# Shaping a minibinder for an archaeal fibrillarin-like methyltransferase

The surface this binder covers runs from a helix across neighbouring strands to a rim of loops. Aromatic rings, prolines and aliphatic side chains fill much of it, with charged groups and exposed backbone around them. It belongs to the target, a fibrillarin-like rRNA/tRNA 2'-O-methyltransferase from Archaea.

Target sequence: MNSSKYFGVYQKGKSLYTKSLVKGQVVYGETIDGEFREWVAKRSKLGAALMNGLKLFPFKEDTITLYLGASSGTTCSHLSDICTKGMIFGVELAPRIFYKFVELAKTRPNLYPILESANDVEKYAYVPPADVVFQDISQKDQVRLFIKNCEVFLKKEGYGILAVKSRSIDVTKPPIKIFNQVRQELSQKYEIVDEKRLEPFEKDHVLFLIKKKK

Starting binder, 68 residues: MSADEIFVELLEFFKKKLFNLLARLEKRSGKGYSPEAIERLRKFLRNGGPDYPYRTAQKIAEALRRDR

Here is the predicted structure of the unmutated complex.
């Protein structure tokens, strides 16, 4: 098990790992190797981006993250392993899948589950300014939601990460046209630091890494 | 576990989580969190206007009940 170029991320062969915050805990059926949990790229859009050579990984030990579309907490569990002195506020709309995230948070003190729509920023306005805003929401207006949350919560010089499923925005257009459109919208407000297609892990997906300059 | 037991457990979890958040934010004051944000969380917890722990526990318990 060797350190990777990404803080708190380890590698063995072709697989990525994080050092578990909760020894022996299996979260989503991943492989356990001593104190390490496999970060399965097919189950995590951020994991897929790391496998595909994301240029900059904005998470460190004390990072405060707002995570929109937390679902059952698969990716948040790896961020929980990395951001041991930080906080991850996970927003999810669907109560049944969210309950799984709540169960995870009972053993992981740095997870803060929030059952709200990502559109209703006022209902979680108590969330502190974030070093990172991550969004994985498959809605037509996902770019608007991302910008809205970044404007309210993302610190100056903070990083935003947007996972885009082209078919959730417009099934009538080729994915590349959708990705170009999203890139242009984001670049009007933010510096685009990196852009990674998520194949072979996710079809017709891209992940954008942005920086909020002001 | 019955729906009532799930509700009570969740209510206690969210209450505890929000109070723990306040304690952590007070220790980190000035490192990226404004005094206003701390006061907003305190108001949320003290005044009963926002019933977040109760509302959230209720939504989850109701969702789990409907699938039966």
């Amino acid at each position: 098990m060797n350190s990777s170029k990404y803080f708190g991320v380890y590698q063995k062969g072709k697989s990525l790992y994080t050092k578990s915050l909760v020894k022996g805990q299996v979260v989503y059926g991943e492989t356990i190797d001593g104190e390490f949990r496999e970060w399965v790229a097919k189950r995590s859009k951020l994991g897929a981006a790391l496998m595909n050579g994301l240029k900059l990984f904005p998470f460190k030990e004390d990072t405060i993250t707002l995570y929109l579309g937390a679902s059952s907490g698969t990716t948040c569990s790896h961020l929980s392993d990395i951001c041991t002195k930080g906080m991850i506020f996970g927003v999810e709309l669907a109560p049944r899948i969210f309950y799984k995230f709540v169960e995870l948070a009972k053993t992981r003190p740095n997870l803060y589950p929030i059952l709200e729509s990502a559109n209703d920023v006022e209902k979680y306005a108590y969330v502190p300014p974030a070093d990172v805003v991550f969004q994985d929401i498959s809605q037509k207006d996902q770019v608007r939601l991302f910008i809205k949350n970044c404007e309210v919560f993302l610190k100056k010089e903070g990083y935003g990460i947007l996972a885009v499923k082209s078919r959730s925005i417009d099934v009538t257009k080729p994915p590349i046209k959708i990705f170009n459109q999203v890139r242009q919208e984001l670049s009007q407000k933010y510096e685009i630091v990196d852009e990674k297609r998520l194949e072979p892990f996710e079809k017709d997906h891209v992940l954008f890494l942005i920086k909020k300059k002001k | 576990m019955s729906a009532d037991e799930i509700f009570v457990e969740l209510l206690e979890f969210f209450k505890k989580k929000l109070f723990n958040l306040l304690a952590r934010l007070e220790k980190r004051s000035g490192k990226g969190y404004s005094p206003e944000a701390i006061e907003r969380l305190r108001k949320f917890l003290r005044n009963g206007g926002p019933d977040y722990p109760y509302r959230t526990a209720q939504k989850i318990a109701e969702a789990l009940r409907r699938d039966r």

The binder lays two helices on this surface. From the first, Phe13 and Phe14 rest on the target's Val102 and Pro113, while Lys17 and Arg24 hydrogen-bond to target backbone. From the second, Ile60 meets the target's Phe98 and Tyr99, and Asp67 forms a salt bridge with the target's Arg96.

All structures and outcomes here are model predictions, and none comes from an experiment. Each candidate is made from and compared with the baseline, meaning the best design so far.

## The target's strands and flanking loops

If the binder carries Arg28→Trp and Tyr52→Trp, does its binding get stronger? No, it is predicted to weaken. Arg28 only grazes the target, whereas Trp28 lies against target Gly86 and Met87. In the second helix, Trp52 reaches target Tyr126 but gives up the tyrosine's hydrogen bond to the backbone of target Leu115. The added packing may not repay that loss, though either swap could be responsible.

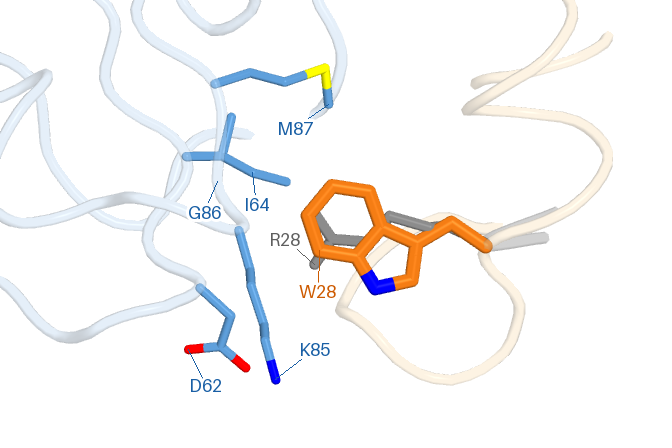
Arg28→Trp near target Asp62, Lys85, Gly86 and Met87, with the old side chain gray, the new one orange and target residues blue. These views use one predicted model apiece and draw its polar contacts as dashes; the text follows the consensus of the predictions, so the two can differ.

If Leu18→Tyr and Arg40→Lys go into the binder, is the complex more or less stable? Less stable, by prediction. Tyr18 keeps leucine's packing on target Tyr126 and adds hydrogen bonds to that residue and to the backbone of target Pro113. Position 40 just brushes target Ala125 with either side chain. These contacts do not explain the decline, and they show that extra hydrogen bonds need not help.

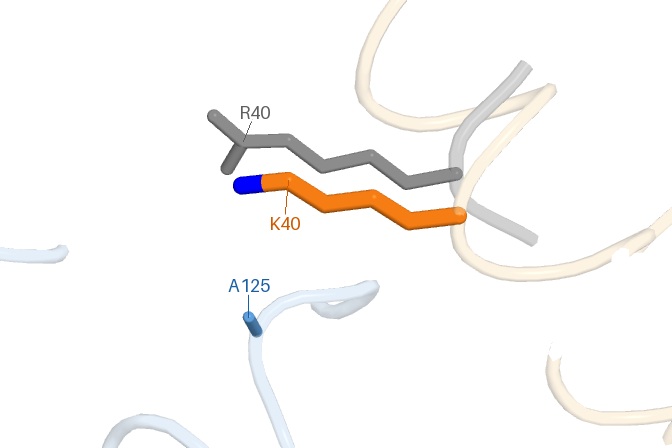
The binder's Arg40→Lys swap beside target Ala125.

Compared with the baseline, does the version with Lys17→Ile and Ile60→Tyr have improved binding? No, predicted binding declines sharply. Ile17 touches target Tyr112 and Pro113 but cannot replace lysine's hydrogen bonds to the backbone of target Pro109 and Leu111. Tyr60 keeps target Tyr99 while trading Phe98 for Pro95 and Leu115, and the binder's Leu10 and Phe14 lose packing. The larger ring may be unsettling the fit, but its effect is not isolated.

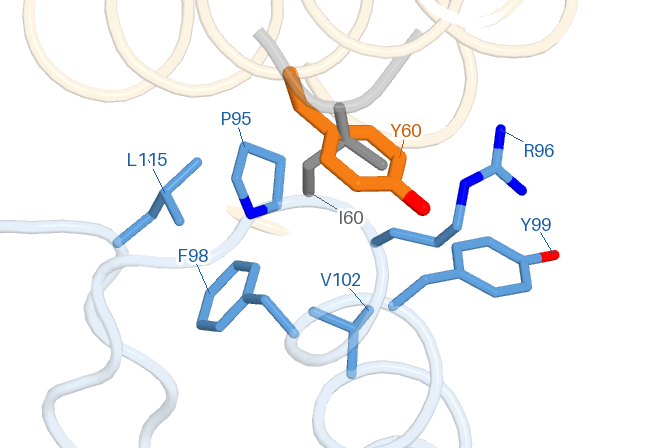
Ile60→Tyr among target Pro95, Phe98, Tyr99 and Leu115.

Does Arg24→Val affect how the binder holds the target? It doesn't appear to in the model. Arginine hydrogen-bonds to target Tyr112 and the backbone of target Lys85 and Gly86, whereas valine hardly reaches the surface. The binder's Tyr33 picks up contact with target Met87. Perhaps these bonds add little because water can replace them.

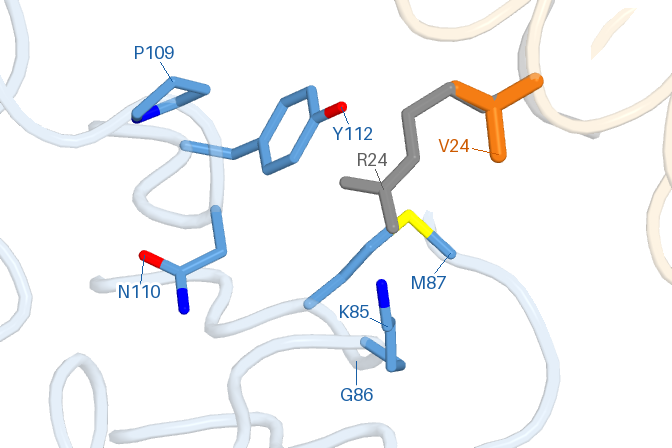
Arg24→Val near target Lys85, Gly86, Met87 and Tyr112.

How does the candidate with Lys17→Trp and Arg24→Thr compare with the baseline in affinity? Its predicted affinity is a close match. Trp17 loses lysine's backbone bonds but makes its own to target Pro113 and lies against target Tyr112 and Tyr126, which may compensate. Thr24 retains only the packing on target Met87. The starting design is still the baseline.

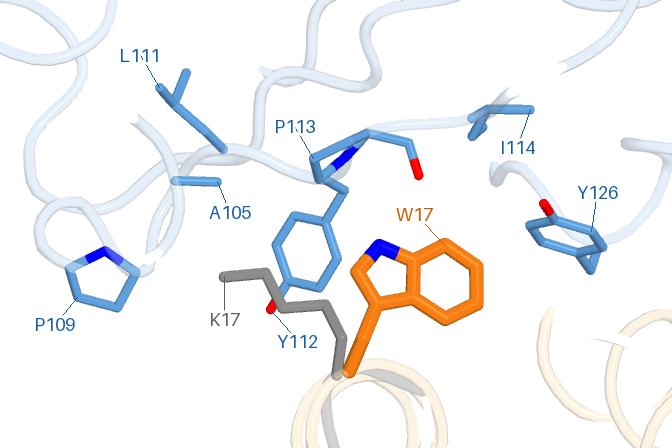
Lys17→Trp beside target Tyr112, Pro113 and Tyr126.

## Around the target's Tyr99

Would Ile6→Leu with Tyr33→Glu make binding stronger? Yes, it is predicted to strengthen. Leu6 sits on target Tyr99, as isoleucine does. In the binder's loop, Tyr33 skims target Pro128, while Glu33 has no lasting contact. Elsewhere, binder Arg28 gains packing on target Met87, and binder Leu64 on target Arg96. Leucine generally suits a helix, and glutamate an exposed loop, but neither swap can take the credit alone. Both enter the baseline.

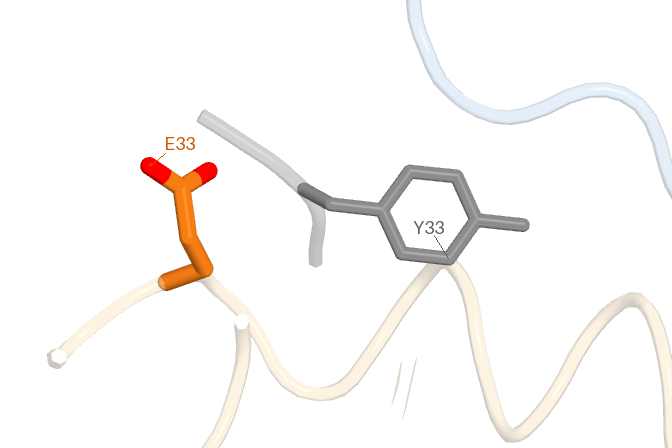
Tyr33→Glu, with the old binder laid onto the new pose and no target residue close enough to draw.

With Leu10→Lys and Asp67→Gln, is the complex more or less stable? The modelled complex is less stable. Lys10 exchanges leucine's packing on target Tyr99 for a salt bridge with target Glu103, but also comes near the like charge of target Lys106. Gln67 still touches target Arg96 without the salt bridge, and binder Leu6 and Leu64 lose contacts too. Reduced nonpolar cover on the target helix is a plausible cost.

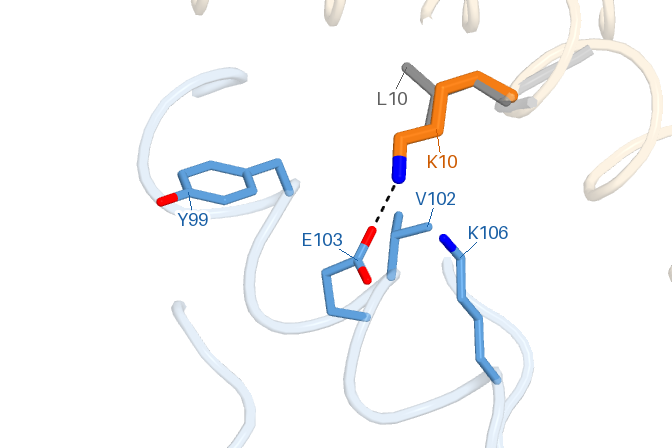
Leu10→Lys among target Tyr99, Glu103 and Lys106.

## The patch at the target's Val102 and Pro113

Does Phe14→Leu with Tyr52→Asp improve binding over the baseline? No, computed binding is on a par. Phe14 lies against target Phe98, Val102 and Pro113, whereas Leu14 only grazes that proline. Tyr52 touches the target lightly in this baseline, and Asp52 has no steady partner. Both rings seem dispensable here, although new packing, including binder Leu25 on target Met87, may offset a loss. Neither swap is kept.

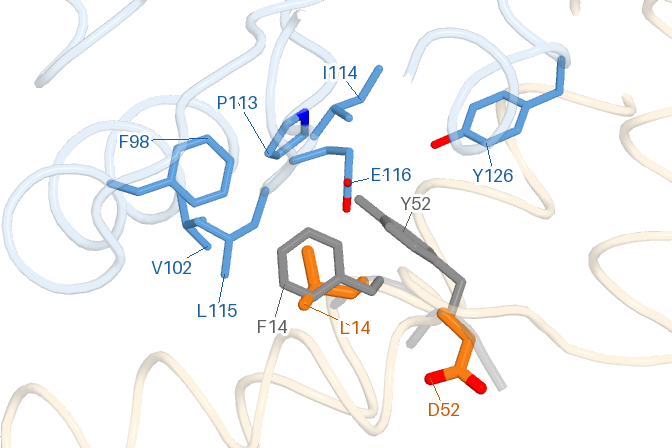
Phe14→Leu and Tyr52→Asp with target Phe98, Val102, Pro113, Leu115 and Tyr126.

Do Phe14→Trp and Ala37→Leu affect binding? They seem to, as predicted binding weakens greatly. Despite its size, Trp14 holds none of phenylalanine's contacts. Leu37, in the second helix, keeps alanine's contact with target Pro128 and adds Tyr126, while binder Arg40 loses its hydrogen bond to the backbone of target Val127. Excess bulk at either position could disturb how the helices sit.

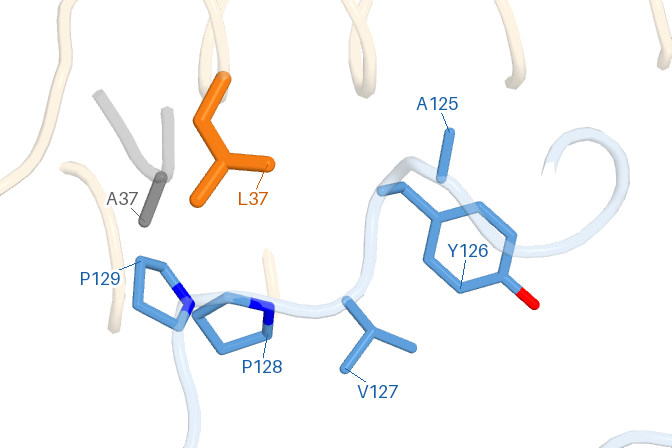
Ala37→Leu beside the target loop from Ala125 to Pro129.

How does the affinity of the Leu6→Met and Phe13→Met candidate compare? It is predicted to fall short of the baseline. Met6 scarcely reaches target Tyr99, on which leucine rests. Phe13 spans target Val102, Ala105, Lys106 and Pro113, but Met13 retains only the valine. Flexible methionines apparently cover these surfaces less well, though the share of each is unknown.

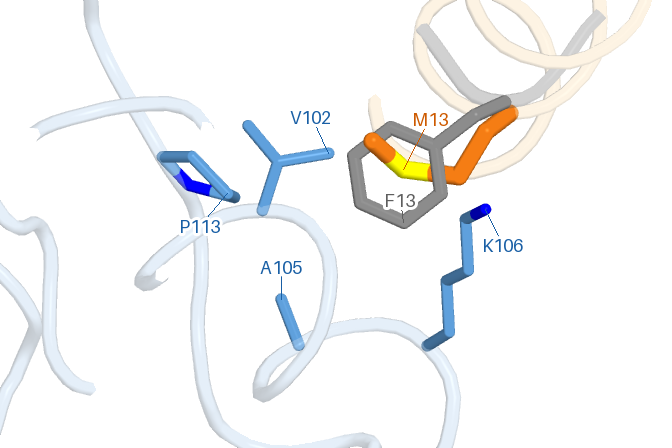
Phe13→Met with target Val102, Ala105, Lys106 and Pro113.

If the binder carries Phe13→Tyr and Phe14→Tyr, does it bind more strongly? No, binding is expected to weaken instead. Both rings stay on target Val102 but lose target Pro113, and Tyr13 also leaves target Ala105. A hydroxyl is costly to bury without a partner, which may matter at one or both positions.

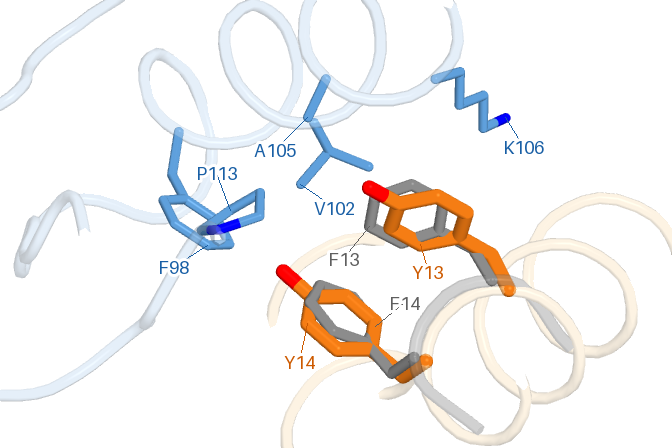
Phe13→Tyr and Phe14→Tyr near target Phe98, Val102, Lys106 and Pro113.

Do Phe14→Asn and Asp67→Glu make the complex more or less stable? It is about equally stable in the prediction. Asn14 gives up the ring's packing, and Glu67 touches target Arg96 without aspartate's salt bridge. Binder Leu25 and Arg40 gain packing on target Met87 and Ala125, respectively. The contacts do not fully explain the tie, but a smaller residue at position 14 again seems tolerated.

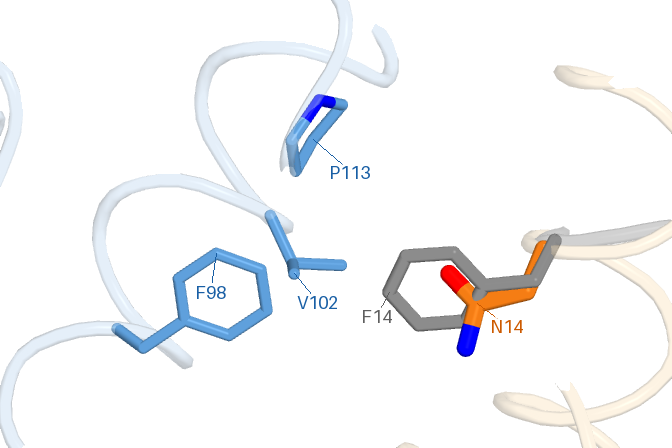
Phe14→Asn near target Phe98, Val102 and Pro113.

Against the baseline, does Phe13→Tyr alone improve binding? No, modelled binding is level, and the baseline stands. Tyr13 keeps target Val102 and Lys106 while losing Ala105 and Pro113. Because this swap is tolerated alone, the decline with two tyrosines points to Tyr14, or to the combination.

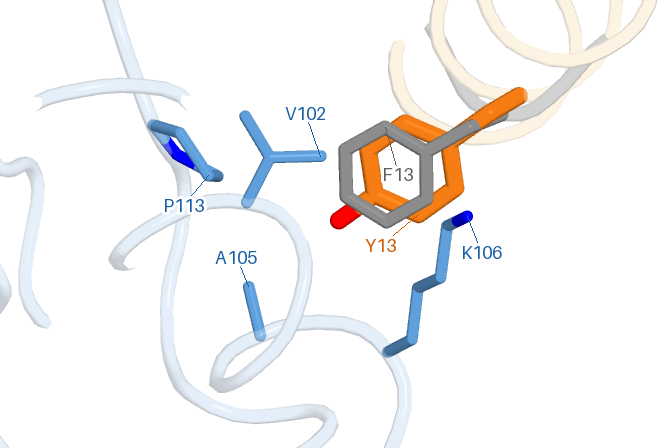
Phe13→Tyr with target Val102, Ala105, Lys106 and Pro113.

## Along the binder's two helices

Do Leu21→Gln and Ala61→Val change how the binder binds? They seem to, as predicted binding improves. Like leucine, Gln21 lies on target Phe89 and Tyr112. It also reaches target Met87 and replaces packing on target Tyr126 with a hydrogen bond to that residue's backbone. Glutamine may suit a spot where nonpolar surface borders free backbone. Position 61 has no steady target contact before or after, but could act through the binder's fold. Both swaps are carried forward.

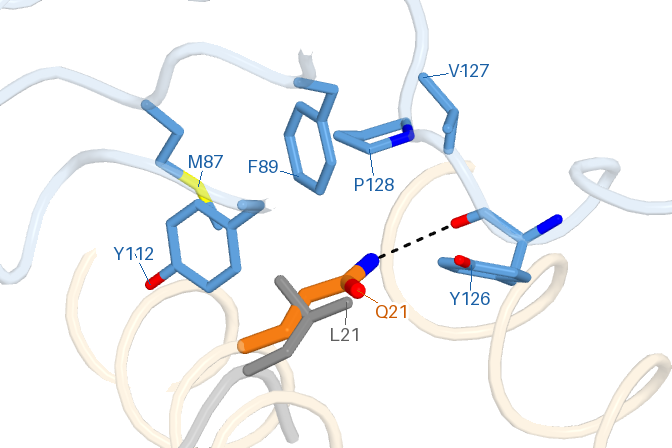
Leu21→Gln among target Met87, Phe89, Tyr112 and Tyr126.

How does Phe13→Ala compare with this new baseline in affinity? Its computed affinity falls short. Alanine loses the ring's whole footprint on target Val102, Ala105, Lys106 and Pro113. Binder Lys17 gains backbone bonds to target Ala105 and Arg108 and loses the one to Pro109, an exchange that apparently cannot make up for the ring. Phe13 stays.

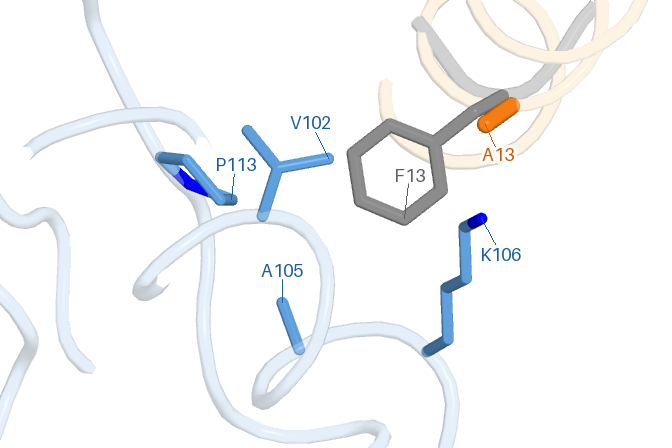
Phe13→Ala facing target Val102, Ala105, Lys106 and Pro113.

Would binding get stronger if the binder carried Pro53→Ile? Yes, the prediction is for stronger binding. Neither residue makes steady contact with the target, so the effect is probably indirect. Proline lacks a backbone NH and restricts helix geometry, and replacing it may let the second helix settle differently. Binder Lys17 adds backbone bonds to target Ala105 and Arg108 while keeping its others, although binder Phe14, Glu36 and Arg40 lose some packing. The swap is kept.

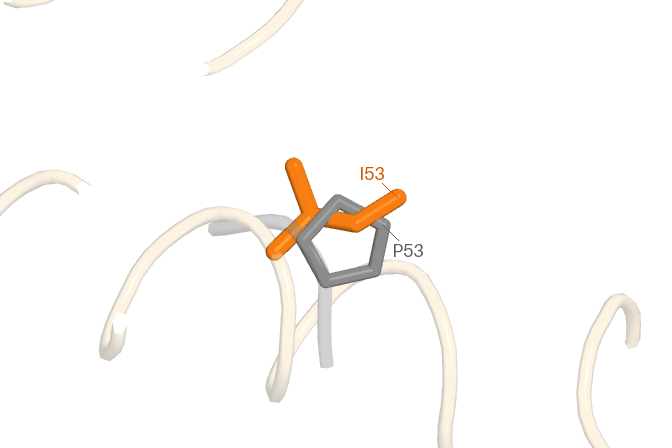
Pro53→Ile in the binder, with no target residue close enough to draw.

## The whole interface

The best design overall carries Ile6→Leu, Leu21→Gln, Tyr33→Glu, Pro53→Ile and Ala61→Val. It is predicted to bind far better than the start, and its interface is modelled with confidence.

Final binder: MSADELFVELLEFFKKKLFNQLARLEKRSGKGESPEAIERLRKFLRNGGPDYIYRTAQKIVEALRRDR

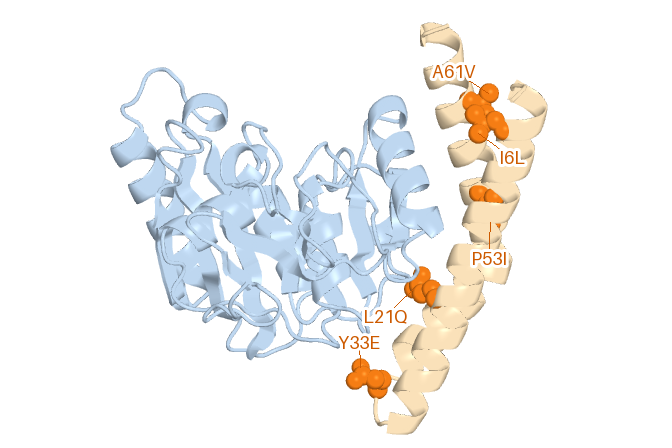
The final complex, with the target pale blue, the binder pale orange and side chains that differ from the start as orange spheres.

The predictions favor nonpolar cover for the target helix. The clearest need is an aromatic ring at binder position 13, where phenylalanine or tyrosine serves and alanine falls short. Binder Leu6, Leu10, Ile60 and Leu64 surround target Tyr99, while binder Asp67 pairs with target Arg96.

Over the strands and loops, they favor side chains that both pack and hydrogen-bond to target backbone, as binder Lys17 and Gln21 do. Binder position 24 is more forgiving, and position 14 appears to accept smaller residues. Away from the contact surface, isoleucine is preferred to proline at binder position 53.

The remaining cautions come from paired swaps, so they are less certain. In the binder, the predictions discourage larger side chains at 14, 18, 37 and 60, tryptophans at 28 and 52, methionines at 6 and 13, a positive charge at 10, and a side chain at 17 that cannot donate a hydrogen bond.